The binder covered a mostly helical surface of a TetR/AcrR family transcriptional regulator C-terminal domain-containing protein. Phenylalanine, leucine and other nonpolar side chains made up much of this surface, with a few acidic residues among them.

Target sequence: MTKDIGVMNAFMNGSRVLIGELMRSPDFASRVNKEFAFIDAPLAEFLTGAMACGQLKKSDPNVASDRLLALFKATIFVPLLTHETSVTAPENLQSVASESVDIFLRQFAVG

Starting sequence of the 88-residue minibinder: SGMEVIKAYYSLMLYSLVGSPEEQLKYILSFLDDRIENFKNSKKLSDELKKLKEDAIKEFKKKKPDVKKVRSDIFKFYNSNKPELLSQ

Here is the predicted structure of the unmutated complex.
């Protein structure tokens, strides 16, 4: 039996019933936290390098990574929790990616 | 530049978290093809990216593709090659 279905994968491929069952799971918060930590750690590592070479303002790379991920959470993840699946349309994903990075770079880019 | 790499990283993250397996593979291949062309003057980087592309194709032929592994391998490439990627 497959031990874990990723939270994002369940929301993209699951029915409303499956998503409801996942959210009622006593370890739901832990699974969500693991999913984002698995993304957050490599991103923070990369941002550390960009700060060290002077392309980004030096700051706490974990906070910077959290800020960039927060933009995804607000524009994609939270709407998916309420079953707004149109947020995954290709045009919206392109817009979210571009706008999120622009917002992030206004705060953190050196130039 | 580092900024373009951050944009690419974030886009890869987005598509790897959402989308059907078919949509995810389509984006990953397009992403890797673009990166291979961008680094065509570096045999080391382009060969590593071509290997990542081959591995992604192989993974998505499986009954239950593991997109997290494909994404993780690409992120590892970025973190292993920071000096070269950030020097531009």
């Amino acid at each position: 039996m497959t031990k874990d279905i990723g939270v994002m994968n369940a929301f993209m491929n699951g029915s409303r019933v499956l998503i409801g069952e996942l959210m009622r799971s006593p370890d739901f918060a832990s699974r969500v936290n693991k999913e984002f930590a698995f993304i957050d750690a490599p991103l923070a590592e990369f941002l550390t390098g960009a700060m060290a070479c002077g392309q980004l303002k030096k700051s706490d790379p974990n906070v910077a990574s959290d800020r960039l991920l927060a933009l995804f959470k607000a524009t994609i993840f939270v709407p998916l929790l309420t079953h707004e699946t149109s947020v995954t349309a290709p045009e919206n994903l392109q817009s979210v990616a571009s706008e999120s990075v622009d917002i992030f770079l206004r705060q953190f880019a050196v130039g | 530049s580092g900024m373009e790499v951050i944009k690419a990283y974030y886009s890869l993250m987005l598509y790897s978290l959402v989308g059907s397996p078919e949509e995810q593979l389509k984006y990953i291949l397009s992403f890797l093809d673009d990166r291979i062309e961008n680094f065509k003057n570096s045999k080391k980087l382009s060969d590593e990216l071509k290997k990542l592309k081959e591995d992604a194709i192989k993974e998505f032929k499986k009954k239950k593709p593991d997109v997290k592994k494909v994404r993780s391998d690409i992120f590892k490439f970025y973190n292993s090659n920071k000096p070269e990627l950030l020097s531009q």

All structures and binding outcomes described here were computed, not measured.

The binder met the target with its first helix, the loop after it, and its fourth helix. Each variant carried substitutions in the binder and was compared with the working design, the best sequence up to that point.

The first variant changed Met13 to Phe, Leu14 to Met and Lys82 to Arg. In the first helix, Met13 had touched target Ile39, Leu69 and Phe72, and Leu14 target Phe72, Val96 and Ala97. Lys82, in the fourth helix, had formed a salt bridge with target Glu45. The result was a large predicted loss, and the binder could no longer be placed reliably. A rigid ring at position 13 may have crowded the interface, although the other substitutions could have contributed.

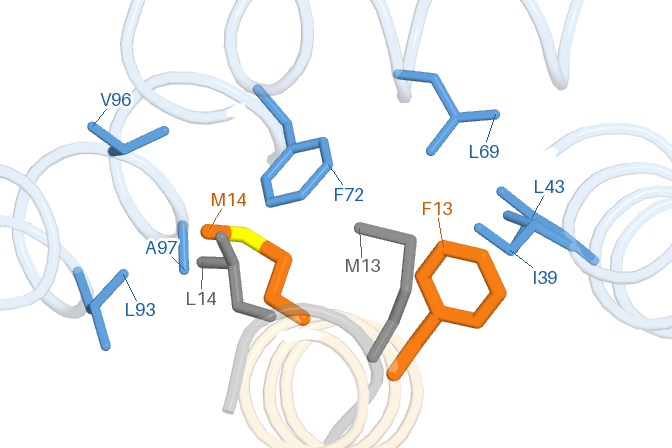
Leu14 to Met and Met13 to Phe, with old side chains in gray, new ones in orange, and target residues including Ile39, Leu69 and Phe72 in blue. Dashes in these pictures mark polar contacts in a single prediction; the description keeps to bonds found in a majority of the models.

Next came Gly2 to Pro, Leu14 to Trp and Arg71 to Asp. The backbone of Gly2 had hydrogen-bonded to target Gln55, Leu14 lay against target Phe72, and Arg71 only grazed target Ile39. The modelled interface deteriorated sharply, leaving no dependable binding arrangement. Tryptophan may have been too bulky, and proline lacks the backbone NH that glycine offers.

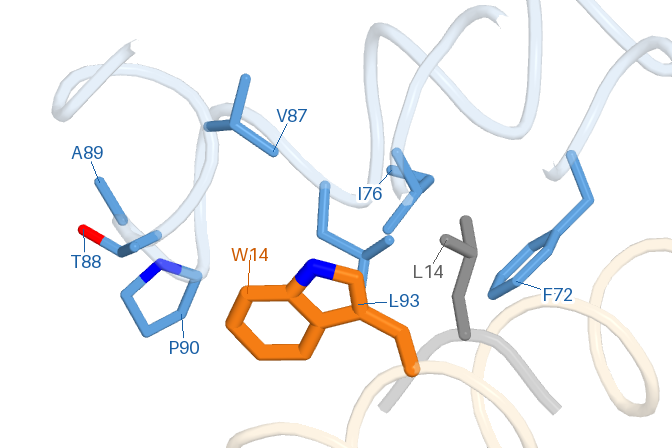
Leu14 to Trp beside target Phe72, Ile76 and Leu93.

Val5 to Ile and Ile6 to Lys altered the early turns of the first helix. Both old residues had touched target Phe46, and Ile6 also reached target Leu47, Leu56 and Phe104. This variant was predicted to bind far more weakly, and its position was uncertain. The likeliest cause was the cost of placing a charge among nonpolar side chains.

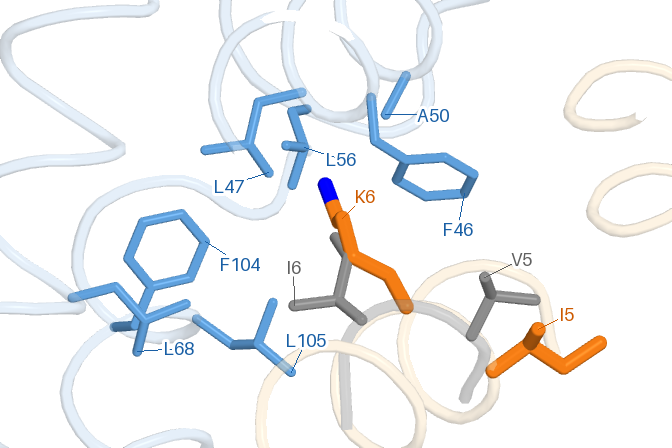
Ile6 to Lys and Val5 to Ile, overlaid on the earlier design's pose, near target Phe46, Leu56 and Phe104.

At the amino terminus, Ser1 to Arg was paired with Met3 to Leu. Ser1 had brushed target Gln55, while Met3 rested on target Leu105 and Ala109. Predicted binding was essentially unchanged, so the starting sequence remained the working design. Arg1 scarcely reached target Val110, and Leu3 kept the contact with target Leu105, suggesting that this end tolerated different side chains.

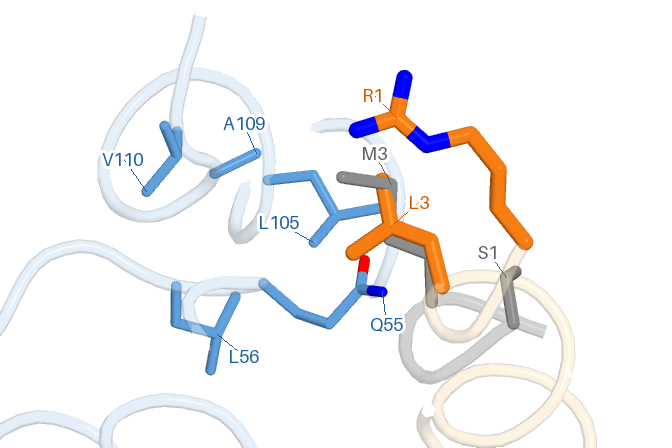
Met3 to Leu and Ser1 to Arg near target Gln55, Leu105 and Val110.

Another variant combined Met3 to Gln, Lys7 to Arg and Phe75 to Tyr. Met3 had contacted target Leu105 and Ala109, Lys7 target Val101, and the fourth-helix Phe75 target Pro42. The modelled interface improved, and this became the working design. Gln3 stayed on target Leu105 and Tyr75 on target Pro42, while Arg7 kept its packing and added a salt bridge to target Asp102. That charge pair was a plausible source of the gain, though it was not tested alone.

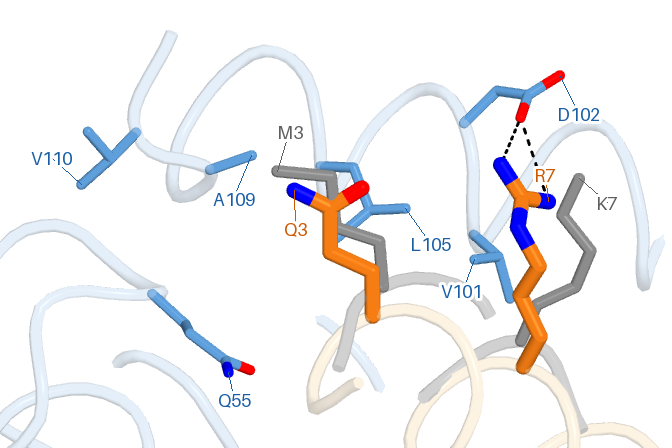
Met3 to Gln and Lys7 to Arg with target Val101, Asp102 and Leu105.

Tyr9 to Val and Gly19 to Thr followed. Tyr9, in the first helix, had lain against target Pro42 and Leu43 and hydrogen-bonded to the target backbone at Ile39 and Leu43. In the loop, the Gly19 backbone had bonded to target Asn13. The pair was expected to hurt binding severely. Neither new residue held a stable contact, probably because valine lacked the reach of tyrosine and threonine restricted a loop shape open to glycine.

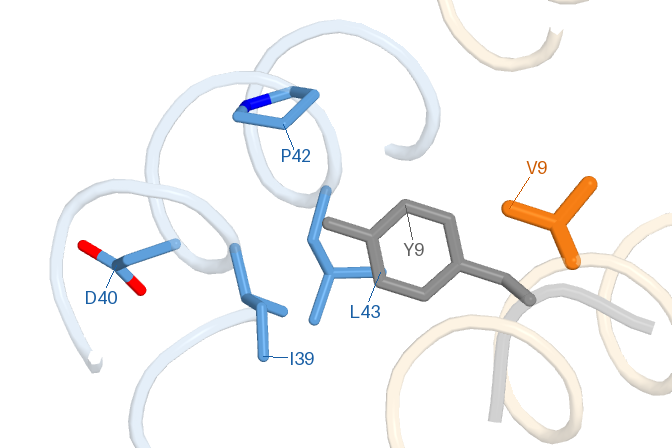
Tyr9 to Val opposite target Ile39, Pro42 and Leu43.

Where the first helix ran into the loop, Tyr15 to Gln was combined with Val18 to Phe. Tyr15 had made only glancing contact with target Gln94, and Val18 had touched target Leu93. There was a predicted gain, and both substitutions were carried forward. Gln15 settled against target Leu93 and Gln94, while Phe18 reached target Met12, Phe72, Ile76, Thr88 and Leu93. The ring appeared to fill a mostly nonpolar space that valine could not span, although Gln15 may also have helped.

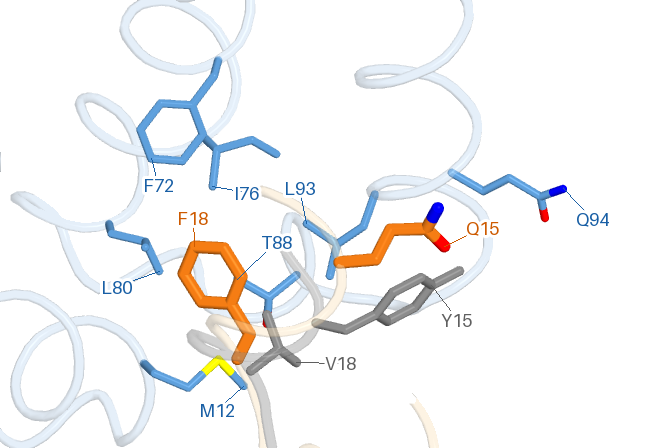
Val18 to Phe and Tyr15 to Gln among target Met12, Phe72, Leu93 and Gln94.

The next variant changed Leu14 to Val, Phe18 to Thr and Tyr75 to Gly. Leu14 and Phe18 had flanked target Phe72, and Tyr75 had covered target Pro42. Predicted binding became much weaker. Val14 lost target Val96, Thr18 touched only target Met8 and Thr88, and Gly75 made no lasting contact. The smaller residues presumably buried less surface, and glycine may also have loosened the fourth helix.

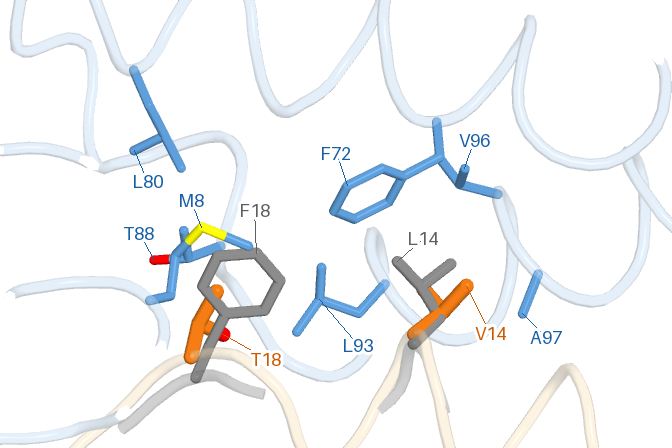
Phe18 to Thr and Leu14 to Val near target Met8, Phe72, Thr88 and Val96.

Ile6 to Thr was then tried with Phe18 to Val. In the working design, Ile6 leaned on target Leu56, and Phe18 occupied the patch around target Met12 and Phe72. A large predicted loss followed. Thr6 only skimmed target Phe46 and Leu47, and Val18 retained just target Thr88 and Leu93. Nonpolar packing seemed to have thinned at both ends of the first helix.

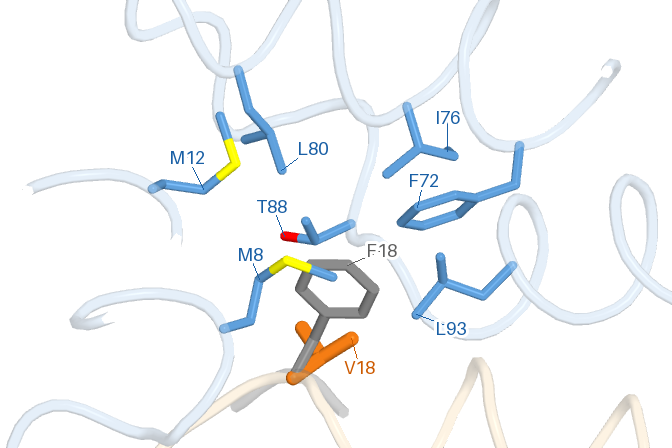
Phe18 to Val with target Met12, Phe72, Thr88 and Leu93.

Phe18 to Gln changed the same loop residue, this time alongside Lys68 to Ile. In the fourth helix, Lys68 had paired with target Glu35 and touched target Phe38. The variant was predicted to bind more weakly. Gln18 lay against target Pro90 and Leu93, giving up target Met12 and Phe72, while Ile68 kept its packing but could form no salt bridge. A polar amide was probably a poor replacement for the ring, though the lost charge may have mattered too.

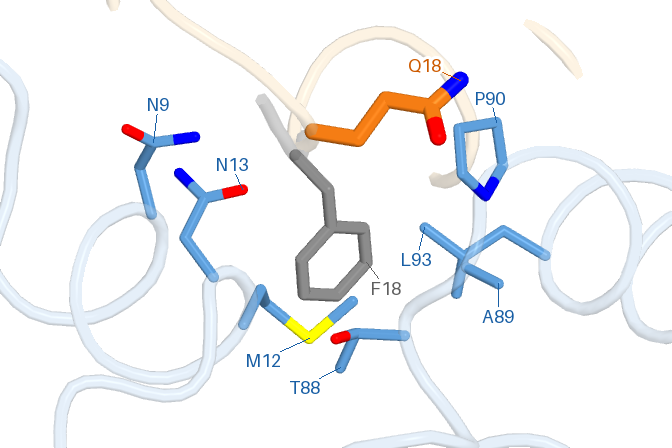
Phe18 to Gln near target Met12, Pro90 and Leu93.

Tyr75 to His and Pro83 to Tyr both fell in the fourth helix, where Tyr75 had rested on target Pro42 and Pro83 had hardly reached target Cys53. The prediction stayed about level, and neither was kept. His75 still covered target Pro42, and Tyr83 met target Gly49. The salt bridge from Lys68 to target Glu35 disappeared, so it was perhaps dispensable, or offset by new packing.

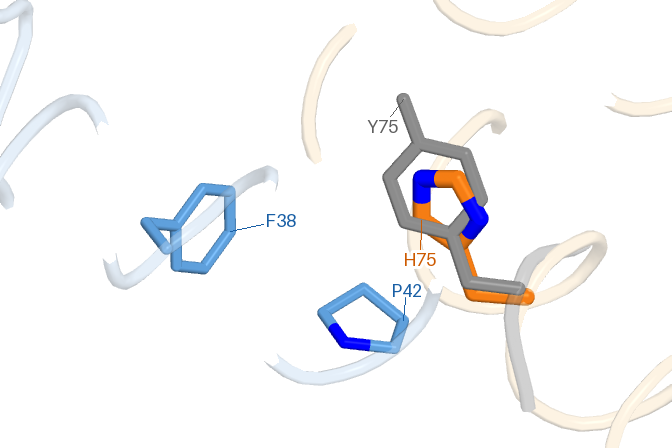
Tyr75 to His beside target Phe38 and Pro42.

Ile6 to Arg, Met13 to Lys and Leu86 to Phe were introduced together. Ile6 had touched target Leu56, and Met13 target Ile39, Leu43 and Leu69. Leu86, late in the fourth helix, had sat against target Phe46, Ala50 and Cys53. The modelled interface deteriorated greatly, and no trustworthy placement emerged. Positive charges facing nonpolar patches were the probable cause, since burial strips them of water.

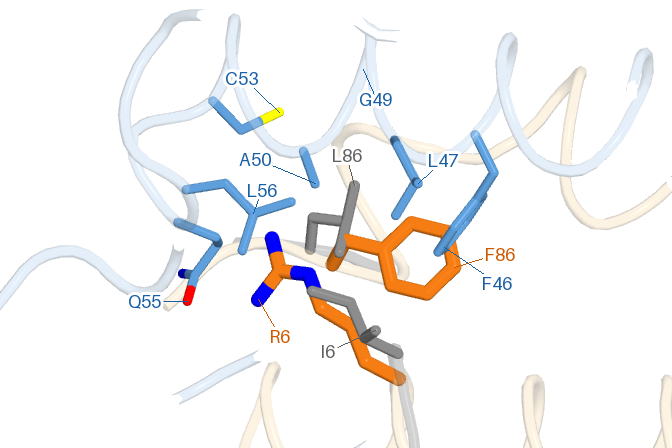
Leu86 to Phe and Ile6 to Arg, overlaid on the earlier design's pose, near target Phe46, Cys53 and Leu56.

Tyr10 to Leu was paired with Ser20 to Thr. From the middle of the first helix, Tyr10 had contacted target Leu68, Leu69, Ala97, Ser100 and Val101, with a hydrogen bond to the backbone of target Leu68. Ser20, in the loop, had no steady partner. This variant was predicted to bind more tightly and became the working design. The binder shifted, setting Leu10 among target Phe46, Leu47, Leu68, Val101 and Phe104. Thr20 met target Asn13, and Gln3 gained hydrogen bonds to target Gln55. Leucine may have suited this nonpolar cluster better than the longer, hydroxyl-tipped tyrosine, but its effect could not be separated from that of Thr20.

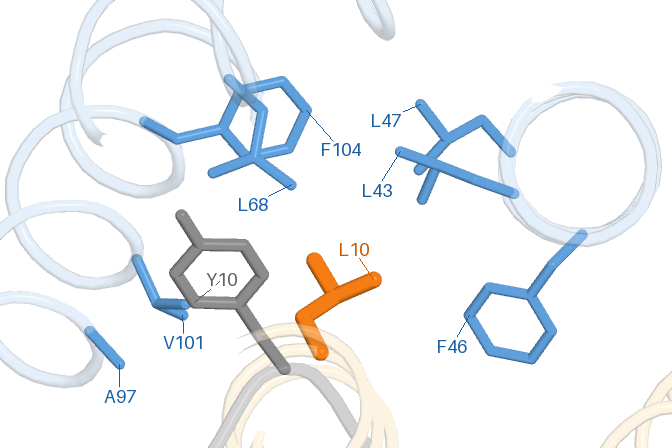
Tyr10 to Leu among target Phe46, Leu47, Leu68, Val101 and Phe104.

A further variant carried Tyr9 to Val, Leu10 to Gln and Lys68 to Arg. Tyr9 now lay on target Phe46, Leu10 sat in the adjoining cluster, and Lys68 paired with target Glu35. The predicted loss was large. Val9 still touched target Phe46, but Gln10, despite bonding to the backbone of target Leu68, lost target Phe46, Leu47 and Phe104. Arg68 kept the salt bridge while approaching the like charge of target Lys34. The new hydrogen bond apparently could not repay the lost packing, and repulsion may have added to the cost.

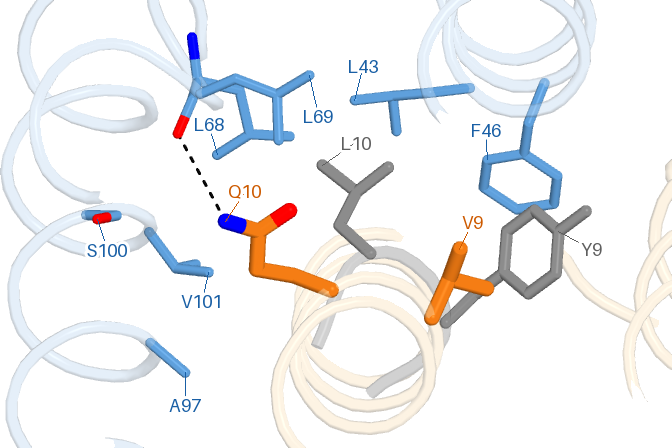
Leu10 to Gln and Tyr9 to Val with target Phe46, Leu68 and Val101.

Ile6 to Arg and Leu10 to Ser changed residues one helical turn apart, which between them had covered target Phe46, Leu47, Leu56 and Phe104. These substitutions were expected to hurt greatly, and the binder had no well-defined position. A charge and a small polar group presumably disrupted the helix's nonpolar face.

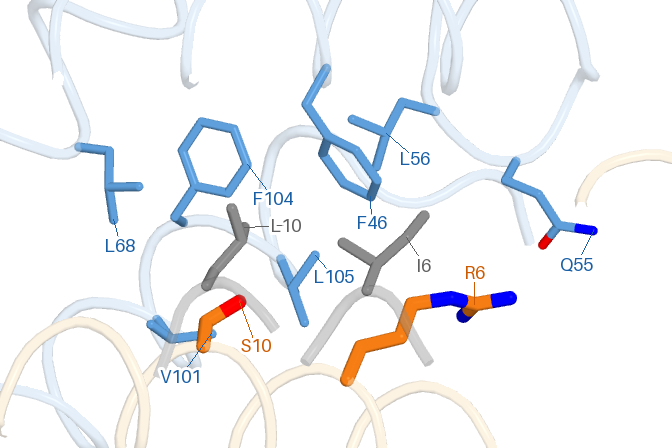
Ile6 to Arg and Leu10 to Ser, overlaid on the earlier design's pose, near target Phe46, Leu56 and Phe104.

Ile6 to Val, Leu14 to Val and Leu86 to Phe came next. Ile6 had touched target Phe46, Gln55 and Leu56; Leu14 target Leu68, Phe72 and Ala97; and Leu86 target Phe46, Ala50 and Cys53. The variant was predicted to bind far more weakly. Most of those contacts survived, so they explained the size of the loss poorly. However, Phe86 lacked the earlier backbone hydrogen bond to target Gln55, and Leu10 lost target Phe46 and Leu47, suggesting that the binder sat less snugly.

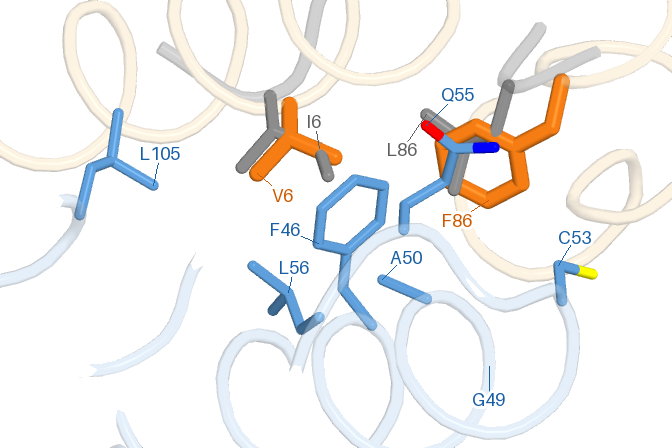
Leu86 to Phe and Ile6 to Val beside target Phe46, Cys53, Gln55 and Leu56.

The best design overall was the variant that introduced Tyr10 to Leu and Ser20 to Thr. It also carried Met3 to Gln, Lys7 to Arg, Tyr15 to Gln, Val18 to Phe and Phe75 to Tyr. Its interface was modelled with confidence and represented a large predicted gain over the start.

Final sequence: SGQEVIRAYLSLMLQSLFGTPEEQLKYILSFLDDRIENFKNSKKLSDELKKLKEDAIKEFKKKKPDVKKVRSDIYKFYNSNKPELLSQ

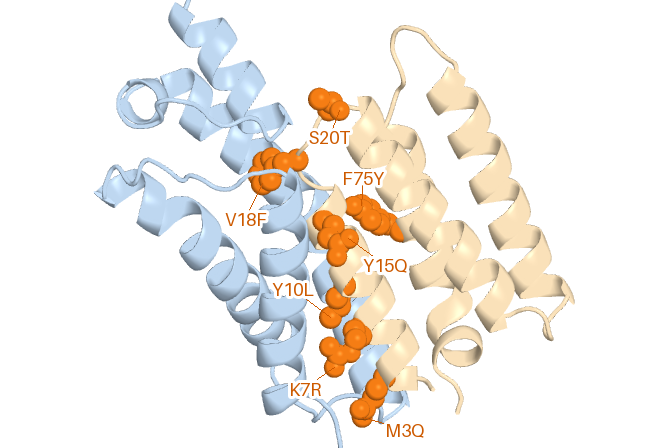
The whole final complex, with the target in pale blue, the binder in pale orange, and side chains that differ from the start as orange spheres.

Against this target, the predictions favored a closely fitted nonpolar stripe along the binder's first helix. Ile6 and Leu10 covered the region around target Phe46, Met13 lay on target Ile39 and Leu43, and Leu14 met target Phe72. In the loop, Leu17 and a large aromatic residue at position 18 extended the stripe. Tyr9, a ring at position 75, Tyr78 and Leu86 added packing around target Pro42 and Phe46. At the edges, the favored design placed Gln3 by target Gln55 and Gln15 by target Gln94, and it matched basic residues to acidic ones: Arg7 to target Asp102, Lys68 and Arg71 to target Glu35, and Lys82 to target Glu45.

The predictions disfavored variants with charges at binder positions 6 or 13, small or amide-bearing polar residues at 6, 10 or 18, or valine at 6, 9 or 14. Extra bulk was no general remedy, since variants with aromatic residues at 13, 14 or 86 also showed large predicted losses. Because substitutions always came in groups, these preferences were best supported where the pattern recurred, at positions 6, 10, 14 and 18.